The target is a cupin domain from Actinomycetes: MVSFLGRRSVGAVVVPPAEALDYRPAEWAGALVVVEHGTLEVECANGVGARFEAGAVLTFANVRPRRLLNPGAVPLVLSMVRPTPHRR

The starting minibinder: NNFNFNLQSLIPKLSLEELEIFLKSVEPILAGLRAMREEYKERRRELRREGEDEEEEEEVEEEVEILRRIIKRLAEVADEIIERIRELQ

Computed backbone of the complex, before any changes:
């Protein structure tokens, strides 16, 4: 699994088929996320989830996800941009 | 079930007033992303000119392309909002 590195505001994440990653607010809460390839399933702590196909543009501002899952048979590719933590 | 995850799926459900607010929210984000892409493109030029950090050059190259795709997708969302507003007027 390849994830967005360190302090970078822009990056991509690849989630292999049937795998997941834990939601980390520090990395995702301010982000604008695009599903580039595959299917994303967002699972919230209360068990409620939703699925999003390639082309979806997402924000997590009003929700508290627990996990970001790839329920499909192909790699899930997400791209993201989040507020820059540093000006200089 | 009514999560605000997917911006495009909300468009058919919003009133004209809500769509205008939504568009006003999206436009500054697009402007900021375009400005960010220009900053990254300038950083790319500096790294290419210096030629001393192949790893950072590759990372910035990838970041410029990712920004291009994100901007394209969000611009398409903004276009959908505008078209829906036109339909309701």
């Amino acid at each position: 699994m390849v994830s967005f590195l360190g302090r970078r505001s822009v990056g991509a994440v690849v989630v292999p088929p049937a795998e997941a990653l834990d939601y980390r607010p520090a990395e995702w809460a301010g982000a604008l996320v695009v599903v580039e390839h595959g299917t994303l399933e967002v699972e919230c702590a209360n068990g409620v989830g939703a699925r999003f196909e390639a082309g979806a543009v997402l924000t997590f501002a009003n929700v508290r996800p627990r996990r970001l899952l790839n329920p499909g048979a192909v790699p899930l590719v997400l791209s993201m941009v989040r507020p820059t933590p540093h000006r200089r | 079930n009514n999560f605000n995850f997917n911006l495009q799926s909300l468009i058919p459900k919003l009133s004209l007033e809500e769509l205008e607010i939504f568009l006003k929210s999206v436009e500054p984000i697009l402007a900021g992303l375009r400005a960010m892409r220009e900053e990254y493109k300038e950083r790319r030029r500096e790294l290419r000119r210096e030629g001393e950090d192949e790893e950072e050059e590759e990372e910035v190259e990838e970041e410029v392309e990712i920004l291009r795709r994100i901007i394209k997708r969000l611009a398409e969302v903004a276009d959908e909002i505008i078209e829906r507003i036109r339909e309701l007027q």

All structures and binding effects described here come from computation, not measurement.

Is the M36I mutant predicted to lose affinity for the target?

Yes, predicted affinity falls, and the starting design is kept. Met36, in the binder's second helix, rests against the target's Val81, whereas the isoleucine mutant cannot be placed on the target with confidence. Both side chains are hydrophobic, so methionine's longer reach and flexibility may be what matters.

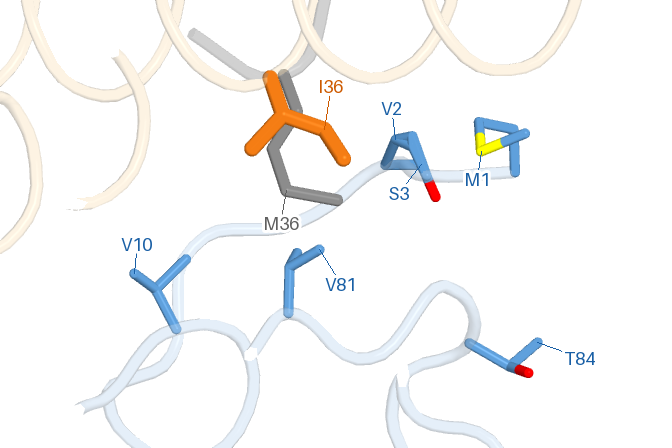
M36I, with the old side chain in gray, the new one in orange, and target residues including Val10 and Val81 in blue. The close-ups each come from a single predicted structure, whose polar contacts are dashed; some don't hold up in repeat predictions, and the text doesn't count them.

What's the verdict on I29K?

Very favorable: modelled binding improves greatly, and this becomes the best design so far. Neither isoleucine nor lysine makes a lasting target contact from this second-helix position. Elsewhere, the binder's Glu56 gains a salt bridge to the target's Arg8, and the binder's Ile70 meets the target's Leu32. The edit may adjust how the helices sit, but no direct contact explains so large a gain.

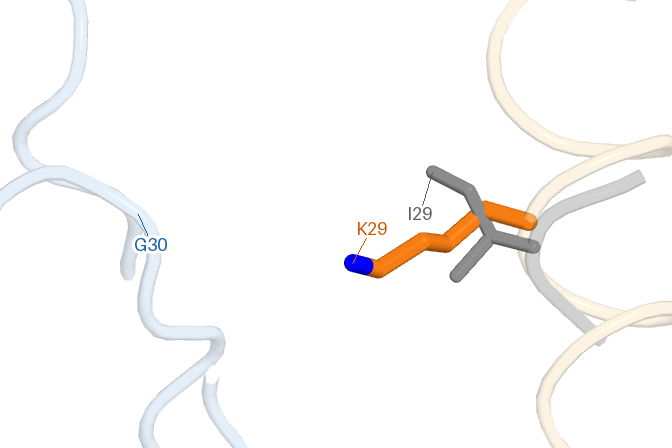
I29K, shown with the target's Gly30.

Is the F5M mutant predicted to be the better binder here?

Yes, it is predicted better, and the edit is carried forward with I29K. In the binder's N-terminal loop, Phe5 lies against the target's Val42, Cys44, Phe52, Phe60, Val63 and Pro65, and forms a backbone hydrogen bond with its Thr59. Methionine keeps all of this except the Cys44 and Pro65 contacts, while the binder's Arg73 leaves the target's Val57. A flexible side chain may fit this hydrophobic pocket more comfortably even though it touches less of it.

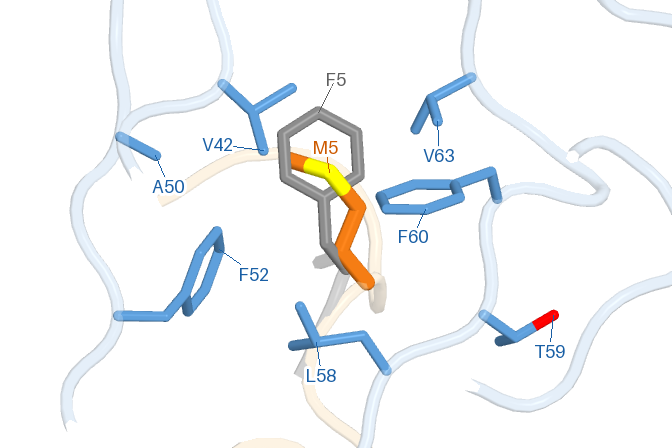
F5M among target residues including Val42, Phe52, Phe60 and Val63.

Any predicted binding penalty from M5N?

Yes, a penalty, so methionine stays. Asparagine preserves the backbone pairing with the target's Thr59 and adds a hydrogen bond to that residue's backbone, but gives up the packing against the target's Val42, Phe52, Phe60 and Val63. The binder's Asn6 also leaves the target's Leu58. The added bond apparently cannot repay the loss of hydrophobic burial.

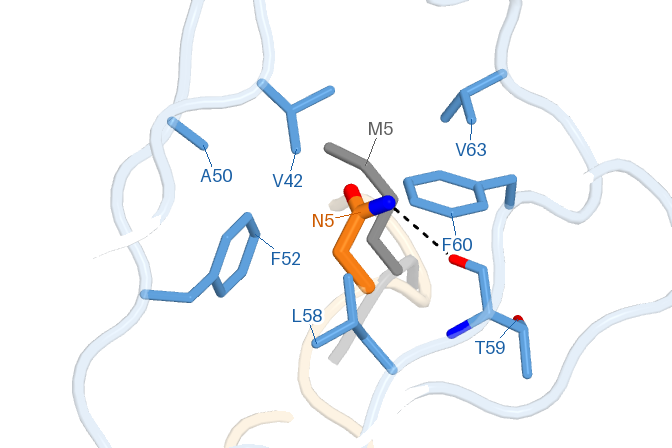
M5N with the target's Thr59 and nearby Val42, Phe52, Phe60 and Val63.

Does the E63K mutant lose computed affinity?

Yes, it does, and the edit is dropped. Glu63, in the binder's third helix, forms a salt bridge with the target's Arg8 and leans on its Val10. Lysine still touches Val10 and hydrogen-bonds to its backbone, but the bridge is gone and a positive charge now sits near the arginine, which probably accounts for the loss. Neighboring contacts shift too: the binder's Met36 moves from the target's Val81 to its Arg8.

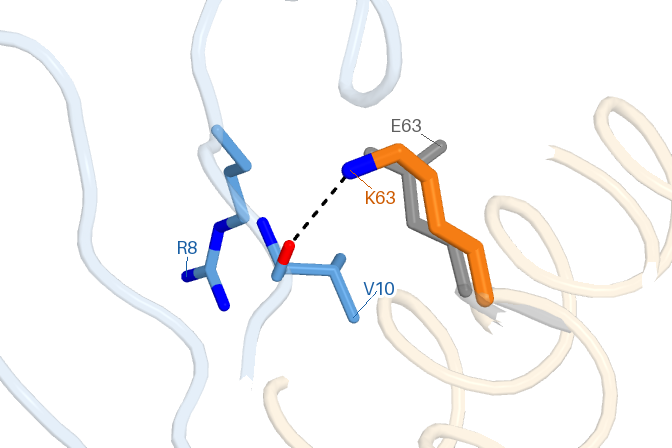
E63K beside the target's Arg8 and Val10.

What do the predictions make of I70G?

Very unfavorable, with much weaker binding expected, so isoleucine is retained. From the binder's third helix, Ile70 covers the target's strand residues Leu32, Val34, Ser79, Met80 and Val81. With glycine, no reliable bound arrangement emerges. Removing the side chain likely leaves this largely nonpolar patch uncovered, and glycine may also loosen the helix.

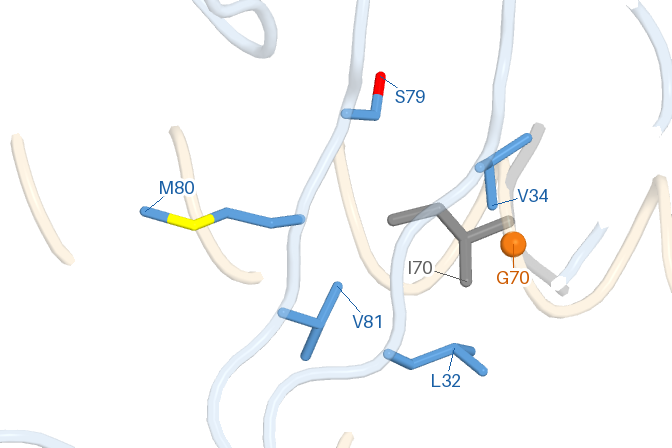
I70G with the target's Leu32, Val34, Ser79, Met80 and Val81.

Is the M5H mutant predicted to bind better than the best design so far?

No, it is predicted worse and is set aside. Methionine fills the target's hydrophobic pocket, but histidine only grazes the target's Phe52, Val57 and Leu58 and lacks the backbone bond to its Thr59. The binder's Leu74 also loses the target's Leu32. As with asparagine, a more polar side chain seems poorly suited to this site.

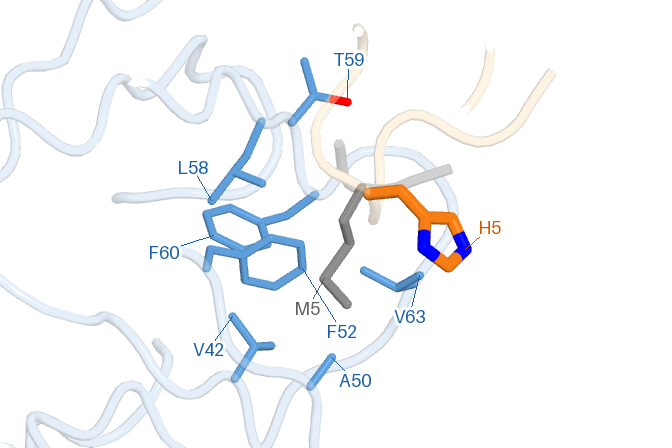
M5H near target residues including Phe52, Leu58, Thr59 and Phe60.

Is any binding penalty expected from L7V?

Yes, a large one, and leucine stays. At this position in the binder's first helix, both residues touch the target's Val57 and pair with it through a backbone hydrogen bond. Elsewhere, the binder's Leu74 loses the target's Leu32 and the binder's Arg73 regains the target's Val57. These small shifts do not explain the size of the drop; valine's shorter reach or lower helix propensity might contribute.

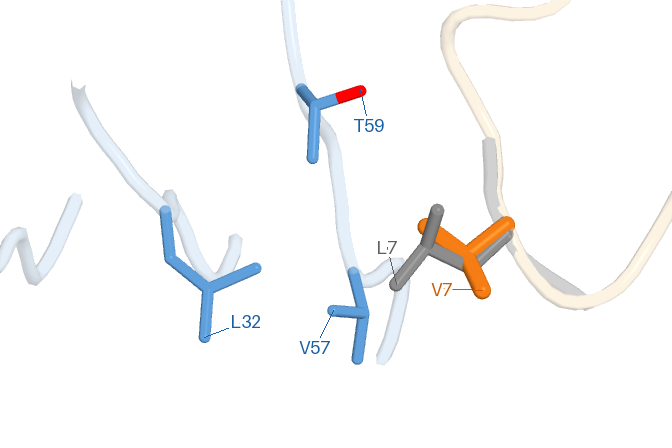
L7V alongside the target's Leu32, Val57 and Thr59.

Does modelled affinity fall in the M5W mutant?

Yes, it falls, and the edit is not kept. Tryptophan retains methionine's backbone bond to the target's Thr59 and its contacts with the target's Val42, Phe52 and Val63, but trades Phe60 for Cys44. The binder's Leu74 again leaves the target's Leu32. Since phenylalanine also trails methionine, the pocket appears to prefer a pliable nonpolar chain to a rigid ring.

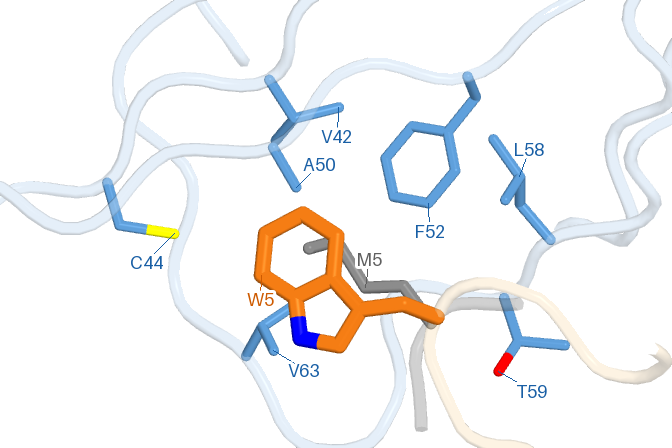
M5W among target residues including Val42, Cys44, Phe52 and Val63.

What's the verdict on Y40W?

Strongly unfavorable: predicted binding is far weaker, so tyrosine remains. Tyr40, in the binder's second helix, lies against the target's Val10. Tryptophan finds no consistent partner on the target, and the binder's Ile70 loses its contact with the target's Val34. The bulkier ring may disturb how the neighboring helix is seated.

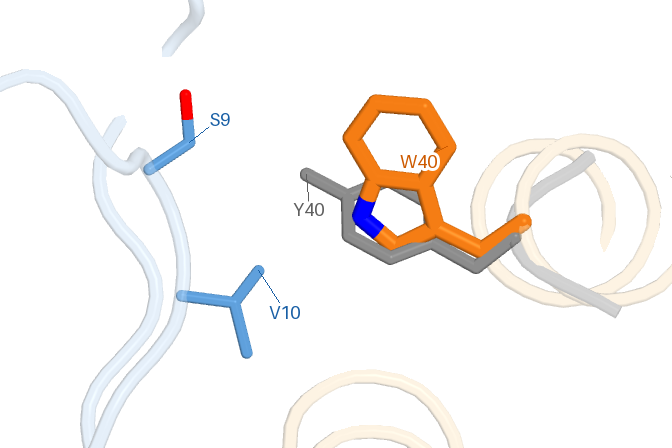
Y40W beside the target's Ser9 and Val10.

Is the Y40Q mutant predicted to be the better binder?

No, it is predicted comparable, and the best design so far is unchanged. Glutamine also gives up tyrosine's contact with the target's Val10, yet at no evident cost. That contact therefore looks dispensable, and tryptophan's poor showing more plausibly comes from its bulk or shape.

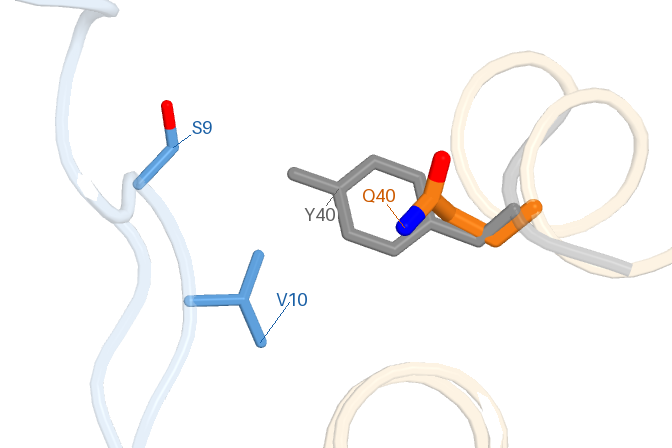
Y40Q beside the target's Ser9 and Val10.

Any computed binding penalty from L67P?

Yes, a severe one, and the edit is discarded. Leu67, in the binder's third helix, nestles against the target's Val10 and Val81, while the proline mutant has no well-defined placement. Proline lacks the backbone amide hydrogen that a helix relies on, so it probably distorts the helix that supplies much of the interface.

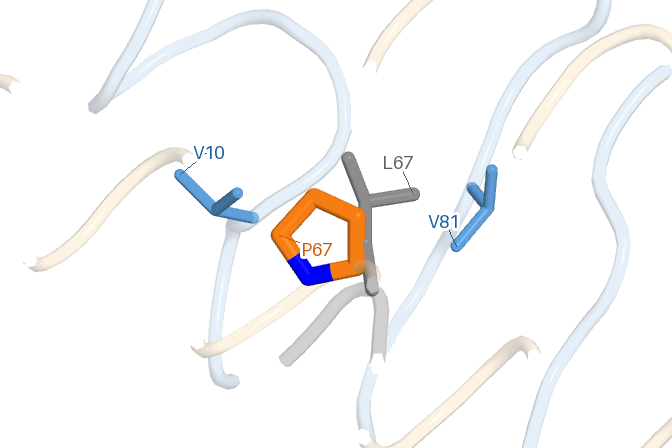
L67P with the target's Val10 and Val81.

Is the F3Y mutant expected to lose affinity?

No, predicted affinity is about preserved, though the edit is not adopted. Phe3, in the binder's N-terminal loop, touches the target's Val63, whereas tyrosine, with its added hydroxyl, makes no persistent contact. This suggests that the packing at position 3 contributes little.

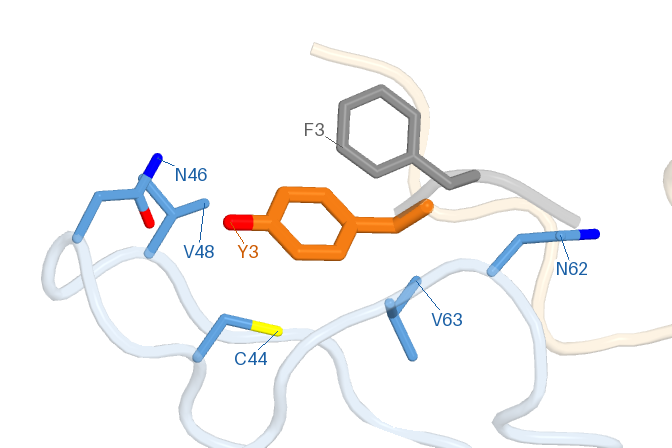
F3Y near target residues including Cys44, Val48 and Val63.

What's the computed verdict on R69E?

Very unfavorable, with far weaker predicted binding, so arginine is kept. Arg69, in the binder's third helix, lies along the target's Glu36 and forms a salt bridge with it. The glutamate mutant's position on the target is uncertain. Reversing the charge presumably turns an attraction into a repulsion between acidic side chains.

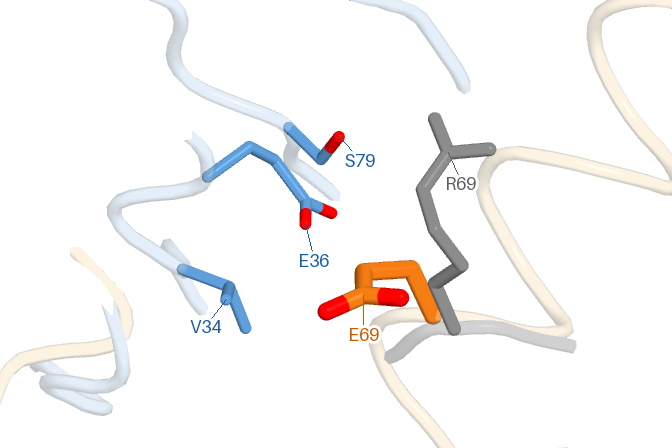
R69E, with the mutant overlaid on the earlier design's pose, near the target's Val34, Glu36 and Ser79.

Does the E63M mutant come out as the better binder in the predictions?

No, it is predicted far worse, and glutamate stays. Methionine cannot reproduce glutamate's salt bridge with the target's Arg8, and no dependable complex is found. Both replacements at this position point to a need for negative charge. Lysine's milder loss shows that charge is not everything, and its bond to the backbone of the target's Val10 may partly compensate.

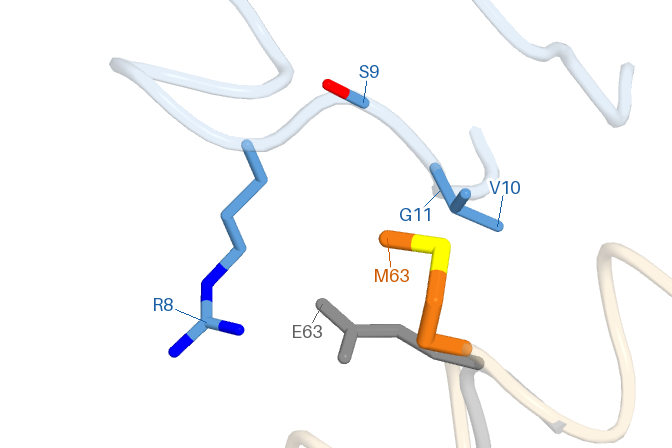
E63M, superimposed on the earlier design's pose, with the target's Arg8, Ser9, Val10 and Gly11.

Any modelled binding penalty from N1V?

None to speak of, and no bonus either, so asparagine remains. Asn1, at the tip of the binder's loop, has no stable contact with the target, and valine merely brushes the target's Val48. The chain end is probably too loosely engaged for the added hydrophobicity to count.

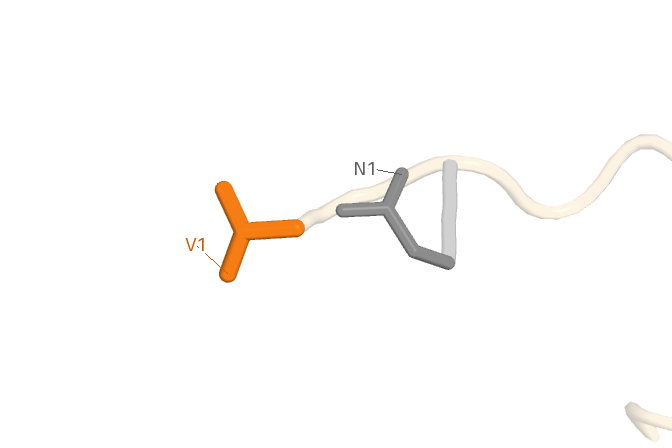
N1V, with the old binder overlaid on the new pose and no target residue close enough to draw.

Does the I70W mutant lose predicted affinity?

Yes, a great deal of it, and the edit is rejected. Isoleucine fits against the target's Leu32, Val34, Ser79, Met80 and Val81, but with tryptophan the binder has no convincing seat. The large ring likely crowds the interface. Taken with the glycine result, this suggests a site that needs a hydrophobic side chain of moderate size.

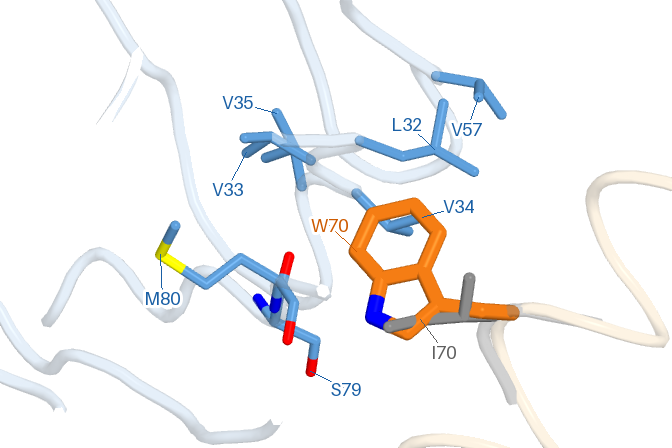
I70W, placed on the earlier design's pose, among target residues including Leu32, Val34, Ser79 and Met80.

What's the verdict on N6S?

Favorable: predicted binding improves, and the edit is kept. Asn6, in the binder's N-terminal loop, touches the target's Phe52 and Leu58, and serine retains only Phe52. The binder's Gln8 gains a contact with the target's Ala56, while the binder's Leu74 loses the target's Leu32. A smaller residue may let this segment settle against the target's strand, though the contacts alone do not establish why it helps.

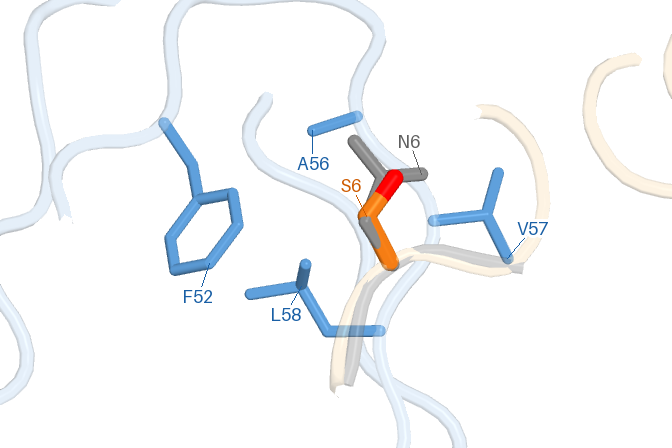
N6S with the target's Phe52, Ala56, Val57 and Leu58.

Which design is best overall?

It combines I29K, F5M and N6S, has a confidently modelled interface, and is predicted to bind far better than the start: NNFNMSLQSLIPKLSLEELEIFLKSVEPKLAGLRAMREEYKERRRELRREGEDEEEEEEVEEEVEILRRIIKRLAEVADEIIERIRELQ

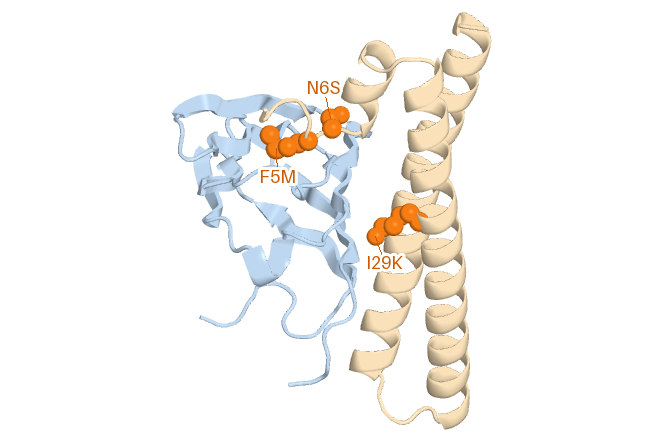
The final complex, with the target in pale blue, the binder in pale orange, and the side chains changed by F5M, N6S and I29K as orange spheres.

What does this target want from a binder?

The predictions favor an N-terminal segment whose backbone pairs with the target's Thr59 and Val57. Binder position 5 does best with flexible, hydrophobic methionine, ahead of aromatic or polar residues, accompanied by serine at 6 and leucine at 7.

On the binder's third helix, they favor medium-sized hydrophobic residues, Leu67 and Ile70, over the target's Val10, Val34 and Val81. Complementary charges flank this patch: the binder's Glu63 pairs with the target's Arg8, and the binder's Arg69 with the target's Glu36. In the second helix, they prefer Met36 and Lys29, the latter touching the target's Leu32 in the final design.

Binder positions 1, 3 and 40 tolerate some change. The predictions argue against removing or reversing the paired charges, putting glycine or proline at the third helix's packing positions, and placing tryptophan at 5, 40 or 70.